Client: The target is an acetyltransferase (GNAT) family protein from Halalkaliarchaeum, and the binder is a 72-residue minibinder.
Target sequence: MIIRRALPADLLGIVRVFDGAALETDVERLRRRLRDDPPRAFVAAAARTDPSPESSADRVVGALVLSDRPASSPGEVEIEQVAVRRRRRGRGIGRALVEAACSFAIEHAPPGATPVVTARFDRTARPFYEACGFEIVEDPTLESAEGSRGERLRARRRADAG
Starting binder sequence, the first baseline: PITKDEVKKLYDITKRAMYDDEAESEFIDLIDRYGVPELVDAAKKYARDNNVDEDRVEDVIFAIRYYKRKRQ

Structure prediction before any mutation:
Amino acid sequence: MIIRRALPADLLGIVRVFDGAALETDVERLRRRLRDDPPRAFVAAAARTDPSPESSADRVVGALVLSDRPASSPGEVEIEQVAVRRRRRGRGIGRALVEAACSFAIEHAPPGATPVVTARFDRTARPFYEACGFEIVEDPTLESAEGSRGERLRARRRADAG
Amino acid sequence: PITKDEVKKLYDITKRAMYDDEAESEFIDLIDRYGVPELVDAAKKYARDNNVDEDRVEDVIFAIRYYKRKRQ
């Protein structure tokens, strides 16, 4: 299994991973983003061991997509989505994808900027991000019962802290 | 009824349909011509007959249903 930059040919695998994680995916937006040079996305790809070794179809078992919004500060990179196939969770794949995002932030930080990775996510993802070394920096307070379902936490981690 | 060559084409173009406009058009044309139930059944039969990997047949079925929903 390897972590690498996503390619357009990975799109179906990425969409399947996110669909399996019950994440809403704007497939056309993702399609356009994978055509960027370089793409701001990563995959965990399992090598195929089947009898057809000439098949170039790596199996995508996890994916991480970076936000295309402008950075709020120099050296900041935001994770838009990250997921791992349910059967492959608990094997450090998600952490490895986060480390790839951290490496990207380090590589692309301007001189003098501290590379930082940020994320926004619902409360169900909090244990994953905390296990990856993120600190919660915004926890919106909502007075309505409906607001609790839509609450997004915001977290950050120094990319070079690992 | 869909032919074996057309099912093979379905498998050959599924991944490319997601990122290549010509392959996407060819994929959609198969859906328009045969419909989802026939394509899904044919994809499953082809997979059994040719020992297609489970993930690959699931990729094809997912793409068929995705493009059906997209056209609605």

Consultant: Every effect on binding discussed here comes from a computed interface score, and the structures are modelled too; nothing has been measured in a laboratory.

Client: Take phenylalanine in place of Tyr19, on the binder's first helix. What does that mutant do?

Consultant: It is predicted to bind more weakly, so the baseline stays as it is. Tyr19 rests against the target's Pro8 and Ala9, and its backbone hydrogen-bonds to the target's Arg35. With Phe19 the model no longer settles on a trustworthy placement. The substitution removes only a hydroxyl, and no listed contact depends on that group, so the contacts don't explain the loss.

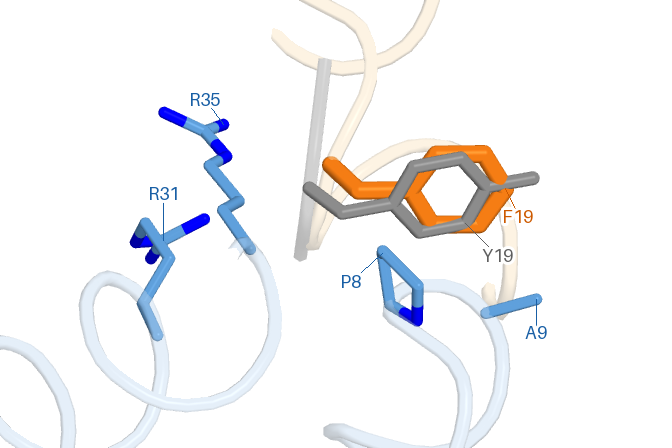
Phenylalanine (orange) in place of Tyr19 (gray), with the target's Pro8, Ala9, Arg31 and Arg35 in blue. The close-ups each come from a single predicted structure, whose polar contacts are dashed; the text follows the consensus of the predictions, so the two can differ.

Client: And aspartate in place of Glu24, on the second helix?

Consultant: That mutant is predicted to bind much more weakly, and the baseline is kept. Glu24 forms a salt bridge with the target's Arg31. Aspartate carries the same charge on a shorter side chain, and the model loses confidence in how the partners fit together. Perhaps the shorter acid can't reach the arginine as well, though without a reliable placement that remains a guess.

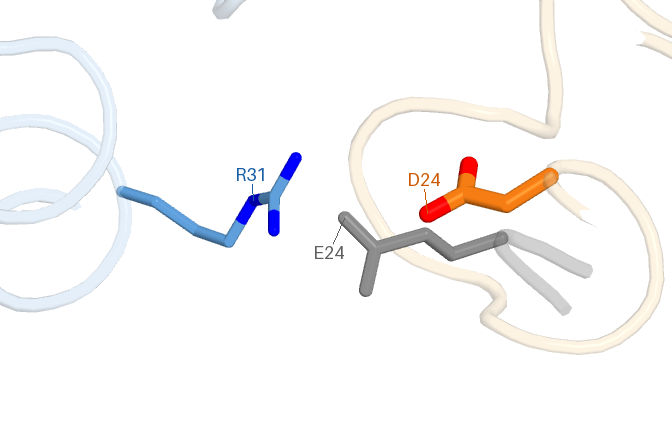
Aspartate in place of Glu24, shown with the target's Arg31.

Client: Next, a double mutant: glutamate in place of Lys15 on the first helix, and aspartate in place of Arg56 on the fourth. Both swap a positive charge for a negative one.

Consultant: The pair is predicted to bind far better, and it becomes the new baseline. Lys15 had lain against the target's Ala9 and Ala57; Glu15 instead hydrogen-bonds to both the side chain and the backbone of the target's Ser56. Arg56 had no lasting contact, whereas Asp56 forms salt bridges with the target's Arg48 and Arg59. The whole pose shifts as well. Binder residues Asp12, Asp53 and Glu54 now touch the target's Glu54, Arg59 and Arg87 respectively, while Glu24 gives up its salt bridge with Arg31. Acids probably suit this arginine-rich surface better than bases do, but the substitutions came together, so neither can be credited alone.

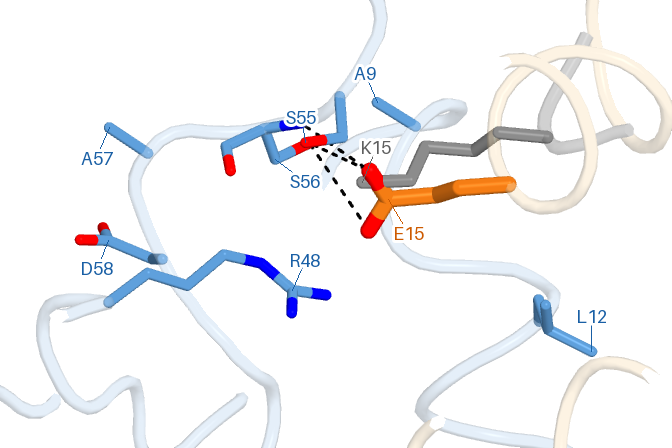
Glutamate in place of Lys15, near the target's Ala9, Ser55, Ser56 and Ala57.

Client: Now tryptophan in place of Asp59, together with glutamine in place of Phe62, both on the fourth helix.

Consultant: This mutant is predicted to bind much worse, so it is not carried forward. In the baseline, Asp59 touches the target's Leu12 and Arg16 and forms salt bridges with Arg16 and Arg85. Phe62 sits among Leu12, Val15, Arg16 and Asp19. With both replaced, no dependable placement emerges. The pair trades a charge for a bulky ring and a greasy ring for a polar chain, either of which could hurt; this result can't separate them.

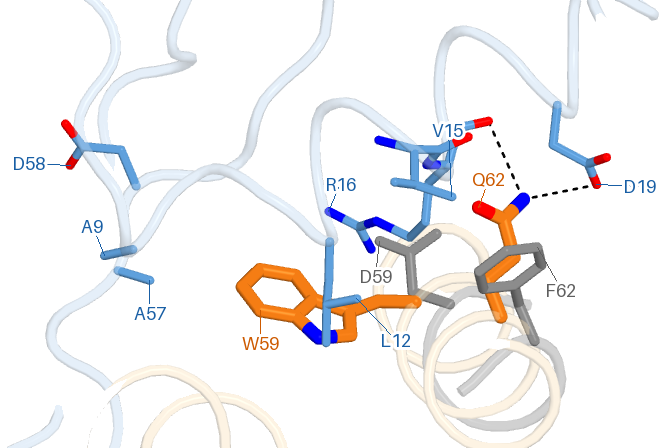
Tryptophan in place of Asp59 and glutamine in place of Phe62, with the target's Leu12, Val15, Arg16 and Asp19.

Client: What about a gentler substitution at that second position, tyrosine in place of Phe62?

Consultant: It is predicted to bind more weakly, and the baseline holds. Tyr62 still touches the target's Val15, Arg16 and Asp19 but loses Leu12. The ring survives; the added hydroxyl is probably unwelcome in a partly greasy setting.

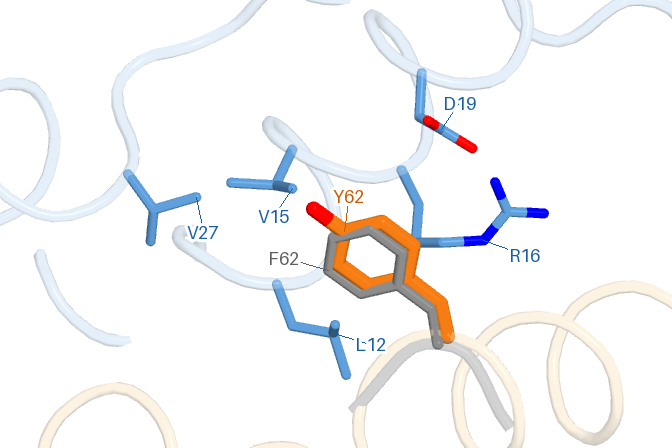
Tyrosine in place of Phe62, beside the target's Leu12, Val15, Arg16 and Asp19.

Client: And tyrosine in place of Asp59, this time on its own?

Consultant: Predicted binding drops sharply, so Asp59 stays in the baseline. That aspartate has salt bridges with the target's Arg16 and Arg85, which an uncharged tyrosine cannot form. The model finds no placement it trusts for the mutant, and the lost negative charge is a likely reason.

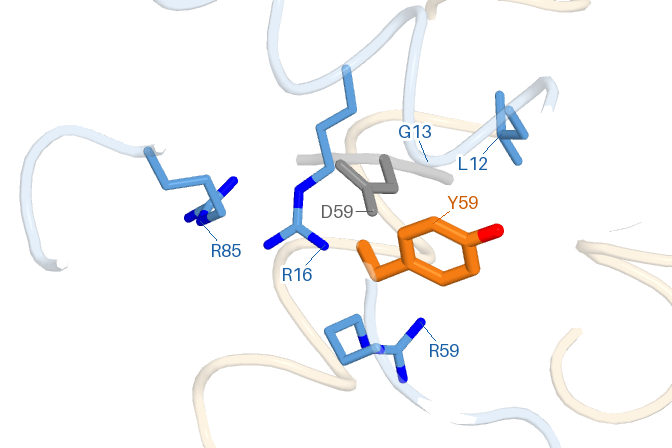
Tyrosine in place of Asp59, with the target's Leu12, Arg16, Arg59 and Arg85.

Client: On the first helix, consider lysine in place of Arg16. The charge stays positive.

Consultant: The mutant is predicted to bind better and becomes the baseline. Oddly, the binder's Arg16 had a salt bridge with the target's Glu54, while Lys16 shows no lasting contact here. The contacts therefore don't account for the gain.

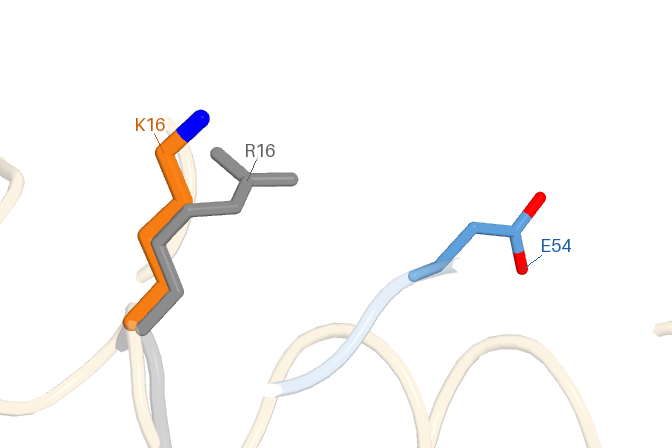
Lysine in place of the binder's Arg16, with the target's Glu54.

Client: Then glutamate in place of Asp55, at the start of the fourth helix?

Consultant: That one is predicted to bind worse, and the baseline is unchanged. Asp55 touches the target's Arg85 and pairs with Arg85 and Arg87. Glu55 reaches more arginines, forming salt bridges with Arg59, Arg85, Arg87 and Arg88. Yet contacts disappear elsewhere: Asp53 with Arg59, Asp59 with Arg16, and Tyr66's hydrogen bond to the target's Glu28. The longer acid may gain its own partners at its neighbors' expense.

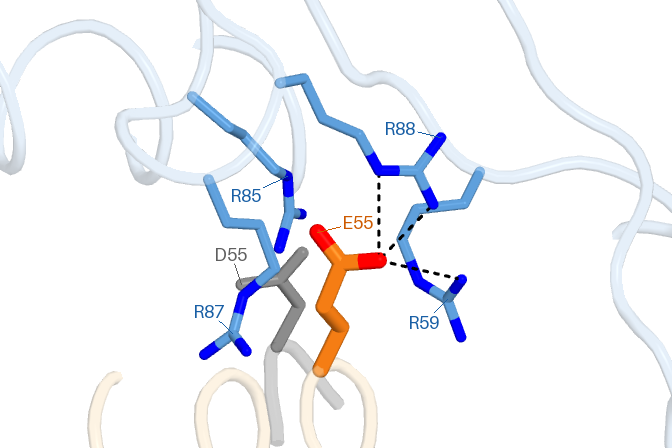
Glutamate in place of Asp55, among the target's Arg59, Arg85, Arg87 and Arg88.

Client: Suppose Asp55 becomes methionine instead, with arginine in place of Lys70 near the far end of the same helix.

Consultant: This double mutant is predicted to bind more weakly, so the baseline stands. Met55 rests against the target's Arg59 and Arg85 but cannot form the salt bridges Asp55 had. Arg70 behaves as Lys70 did, pairing with the target's Glu28 while sitting close to the like-charged Arg31. Losing the acid at 55 is the more visible change, although the test doesn't isolate it.

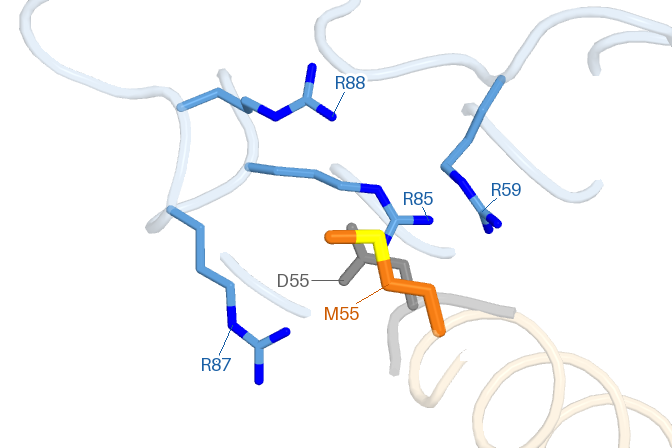
Methionine in place of Asp55, with the target's Arg59, Arg85, Arg87 and Arg88.

Client: Back on the first helix, what does phenylalanine in place of Met18 do?

Consultant: It is predicted to bind more tightly, and it is adopted as the baseline. Met18 touches the target's Leu11 and Leu12; Phe18 keeps both and adds Val27. The backbone hydrogen bond to the target's Arg31 is retained. A larger, aromatic side chain probably covers this greasy patch more fully.

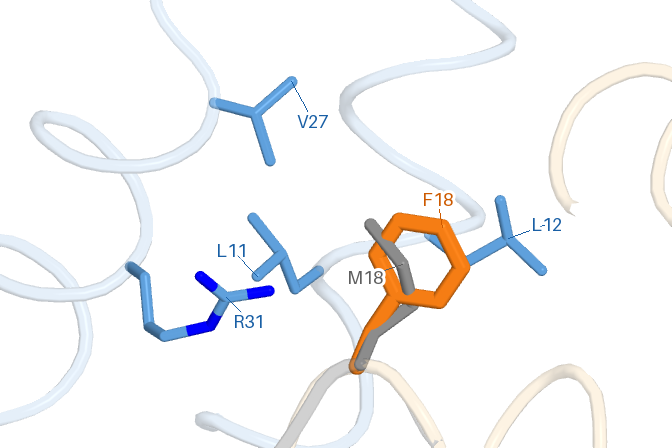
Phenylalanine in place of Met18, with the target's Leu11, Leu12, Val27 and Arg31.

Client: And if that position carries a charge, with glutamate in place of Phe18 and glutamine in place of the binder's Glu54?

Consultant: The mutant is predicted to bind far more weakly, and the baseline is retained. Phe18 sits against Leu11, Leu12 and Val27, while the binder's Glu54 forms a salt bridge with the target's Arg87. After the joint change the model has no convincing placement. A charged group among greasy side chains is a plausible culprit, but the two substitutions aren't separated here.

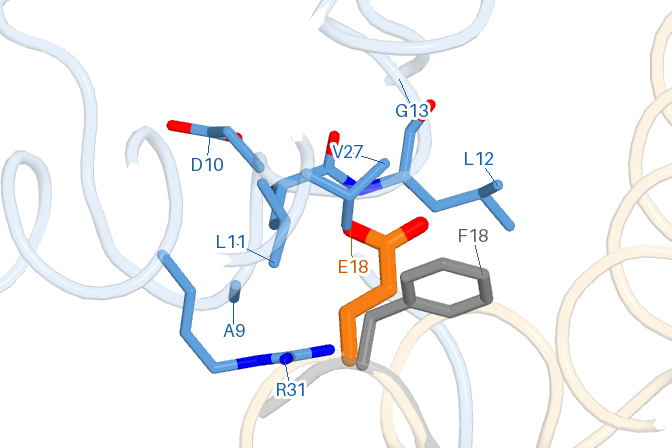
Glutamate in place of Phe18, laid onto the earlier design's pose, with the target's Leu11, Leu12, Val27 and Arg31.

Client: Further along the fourth helix, glutamine in place of Tyr66?

Consultant: It is predicted to bind worse, so Tyr66 remains. Tyr66 rests on the target's Val27 and hydrogen-bonds to Glu28. Gln66 keeps only a slight touch on Val27 and loses the bond, even though Tyr19's backbone regains its hydrogen bond to Arg35. The missing aromatic surface probably matters.

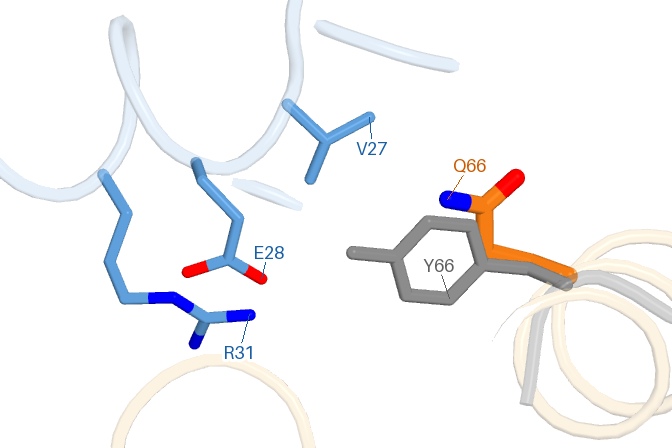
Glutamine in place of Tyr66, with the target's Val27, Glu28 and Arg31.

Client: Now aspartate in place of Glu58, also on the fourth helix.

Consultant: Predicted binding is about the same, and the baseline keeps Glu58. The glutamate forms salt bridges with the target's Arg16 and Arg87; the shorter aspartate holds only Arg87. Keeping the negative charge may be enough here.

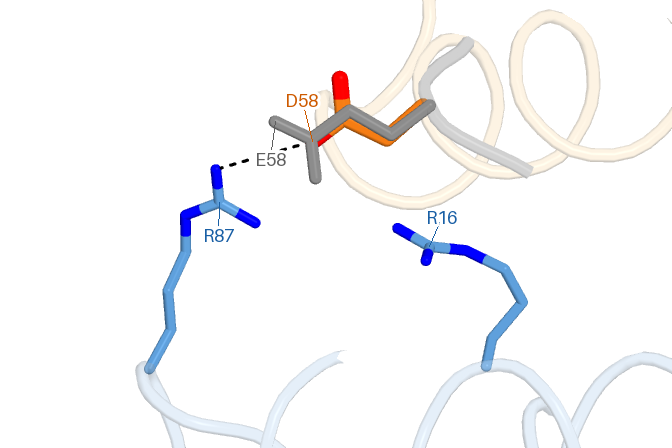
Aspartate in place of Glu58, with the target's Arg16 and Arg87.

Client: Two loop positions next: serine in place of Thr3 and isoleucine in place of Val52.

Consultant: This mutant is predicted to bind about as well as the baseline, which isn't replaced. None of the four side chains, old or new, makes a lasting contact with the target, and each swap is chemically mild, so little change is unsurprising.

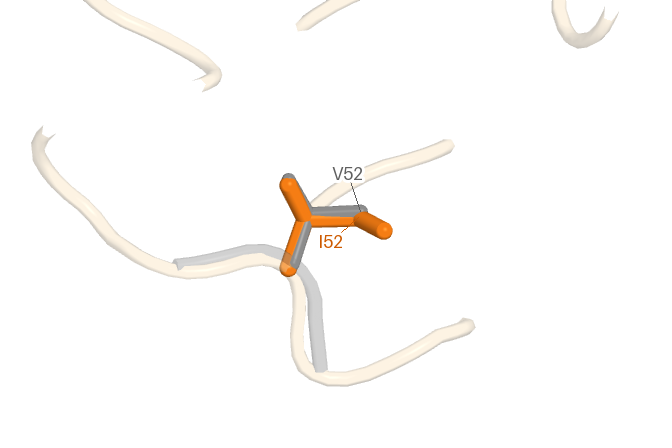
Isoleucine in place of Val52, with no target residue close enough to be drawn.

Client: How about histidine in place of Asp53, in the loop before the fourth helix?

Consultant: There is essentially no predicted change, and the baseline stays. Asp53 touches the target's Arg59 and forms a salt bridge with it. His53 keeps the touch without the salt bridge, and Glu15 loses its hydrogen bond to Ser56's backbone. Asp55, however, picks up a salt bridge with Arg59, which may compensate.

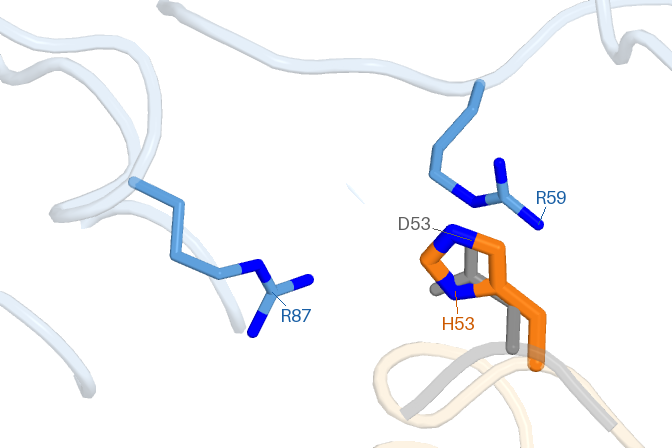
Histidine in place of Asp53, with the target's Arg59 and Arg87.

Client: Try glutamine in place of the binder's Glu54 along with glutamate in place of Asp55.

Consultant: The pair is predicted to bind about equally well, and the baseline is kept. Gln54 retains just a faint touch on the target's Arg87 and no salt bridge. Glu55 pairs with Arg59, Arg85 and Arg88, having given up Arg87. New charge pairs may offset lost ones. Glutamate at 55 looked worse when tested alone, but against an earlier baseline, so the two results aren't directly comparable.

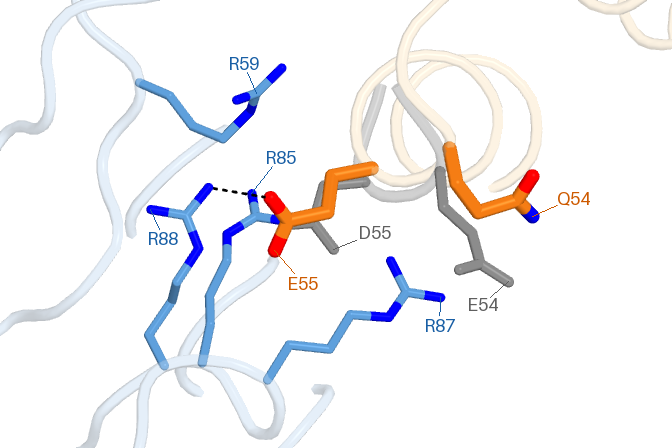
Glutamine in place of the binder's Glu54 and glutamate in place of Asp55, with the target's Arg59, Arg85, Arg87 and Arg88.

Client: Position 62 again: methionine in place of Phe62, greasy but without a ring.

Consultant: It is predicted to bind much worse, so the phenylalanine stays. Met62 still meets the target's Val15 and Arg16 but loses Leu12 and Asp19. Being nonpolar is apparently not sufficient; the aromatic ring seems to matter too.

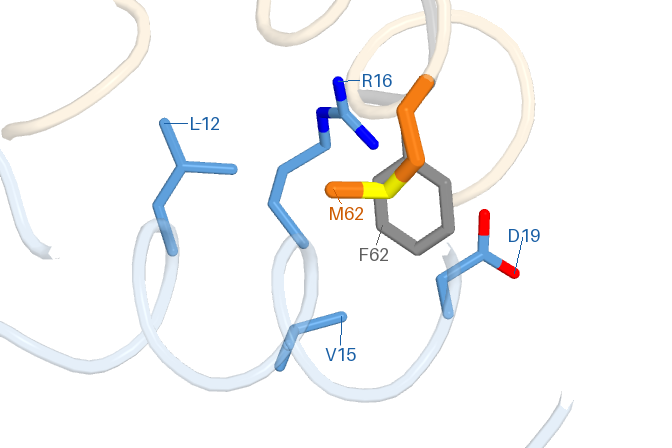
Methionine in place of Phe62, with the target's Leu12, Val15, Arg16 and Asp19.

Client: And serine in place of Asp12, on the first helix?

Consultant: Predicted binding barely differs, and the baseline is unaltered. Both side chains rest against the target's Glu54. Since that neighbor is itself acidic, an aspartate has no obvious charge advantage there.

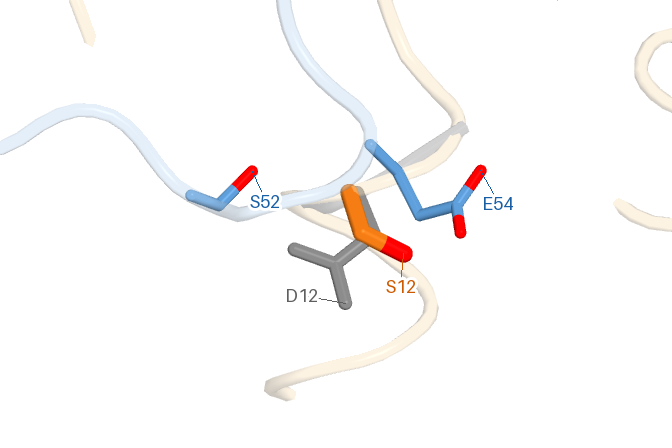
Serine in place of Asp12, with the target's Ser52 and Glu54.

Client: What of asparagine in place of Phe62?

Consultant: That mutant is predicted to bind far more weakly, and the baseline survives. Asn62 makes no lasting contact, and the pose shifts. Glu15 gains Leu12 and a salt bridge with Arg48, and Thr14's backbone hydrogen-bonds to the target's Arg16. Against that, Asp12 loses Glu54, Tyr19 loses Pro8, and Phe18's backbone loses Arg31. A small polar side chain probably can't replace the greasy ring.

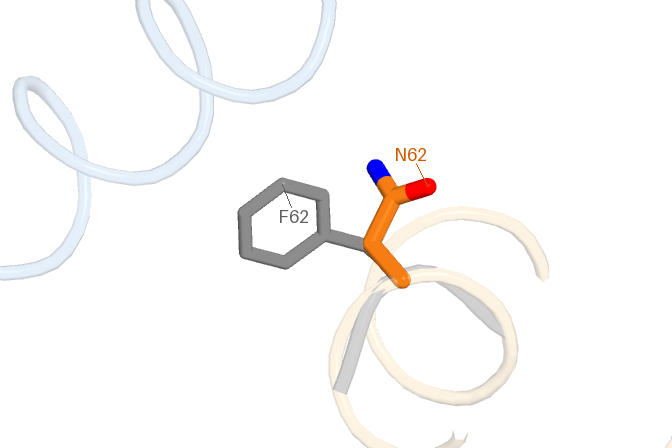
Asparagine in place of Phe62, with the old binder laid onto the new pose and no target residue close enough to be drawn.

Client: Which design stands at the end?

Consultant: The best is the baseline reached with phenylalanine at 18. It combines Glu15, Lys16, Phe18 and Asp56, and is predicted to bind far better than the starting design.
Final binder sequence: PITKDEVKKLYDITEKAFYDDEAESEFIDLIDRYGVPELVDAAKKYARDNNVDEDDVEDVIFAIRYYKRKRQ

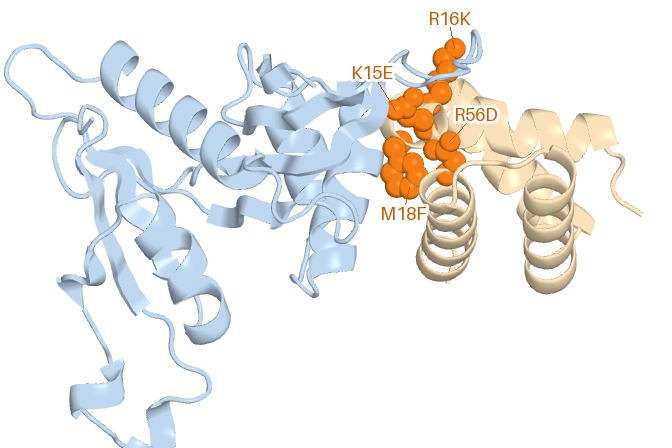
The whole final complex, with the target in pale blue, the binder in pale orange and the side chains that differ from the start as orange spheres.

Client: So what does this target want from a binder?

Consultant: The predictions favor a greasy, aromatic core flanked by acids. Position 62 is the clearest case: phenylalanine is preferred, tyrosine costs something, and methionine or asparagine costs much more. At 18, phenylalanine improves on methionine by covering Leu11, Leu12 and Val27; glutamate there looks harmful, though it was tested only alongside another change. Tyrosine is favored at 19 over phenylalanine and at 66 over glutamine.

Around that core, the target's Arg16, Arg48, Arg59, Arg85 and Arg87 call for negative charge. Asp59 should stay, since tyrosine alone is costly. Glu15 and Asp56 look valuable as a pair, with their shares unknown. At 55 an acid seems preferable, aspartate being the safer choice, while 58 accepts either acid. Acid length mattered at 24 in the starting pose, but the later pose no longer uses that salt bridge.

Not every contact is critical: histidine at 53 and serine at 12 change little, as does the mild pair at 3 and 52. Lysine at 16 is favored over arginine for reasons the contacts don't reveal. What to avoid is polar or ringless side chains at 62, and bulky uncharged ones where Asp59 meets the arginines.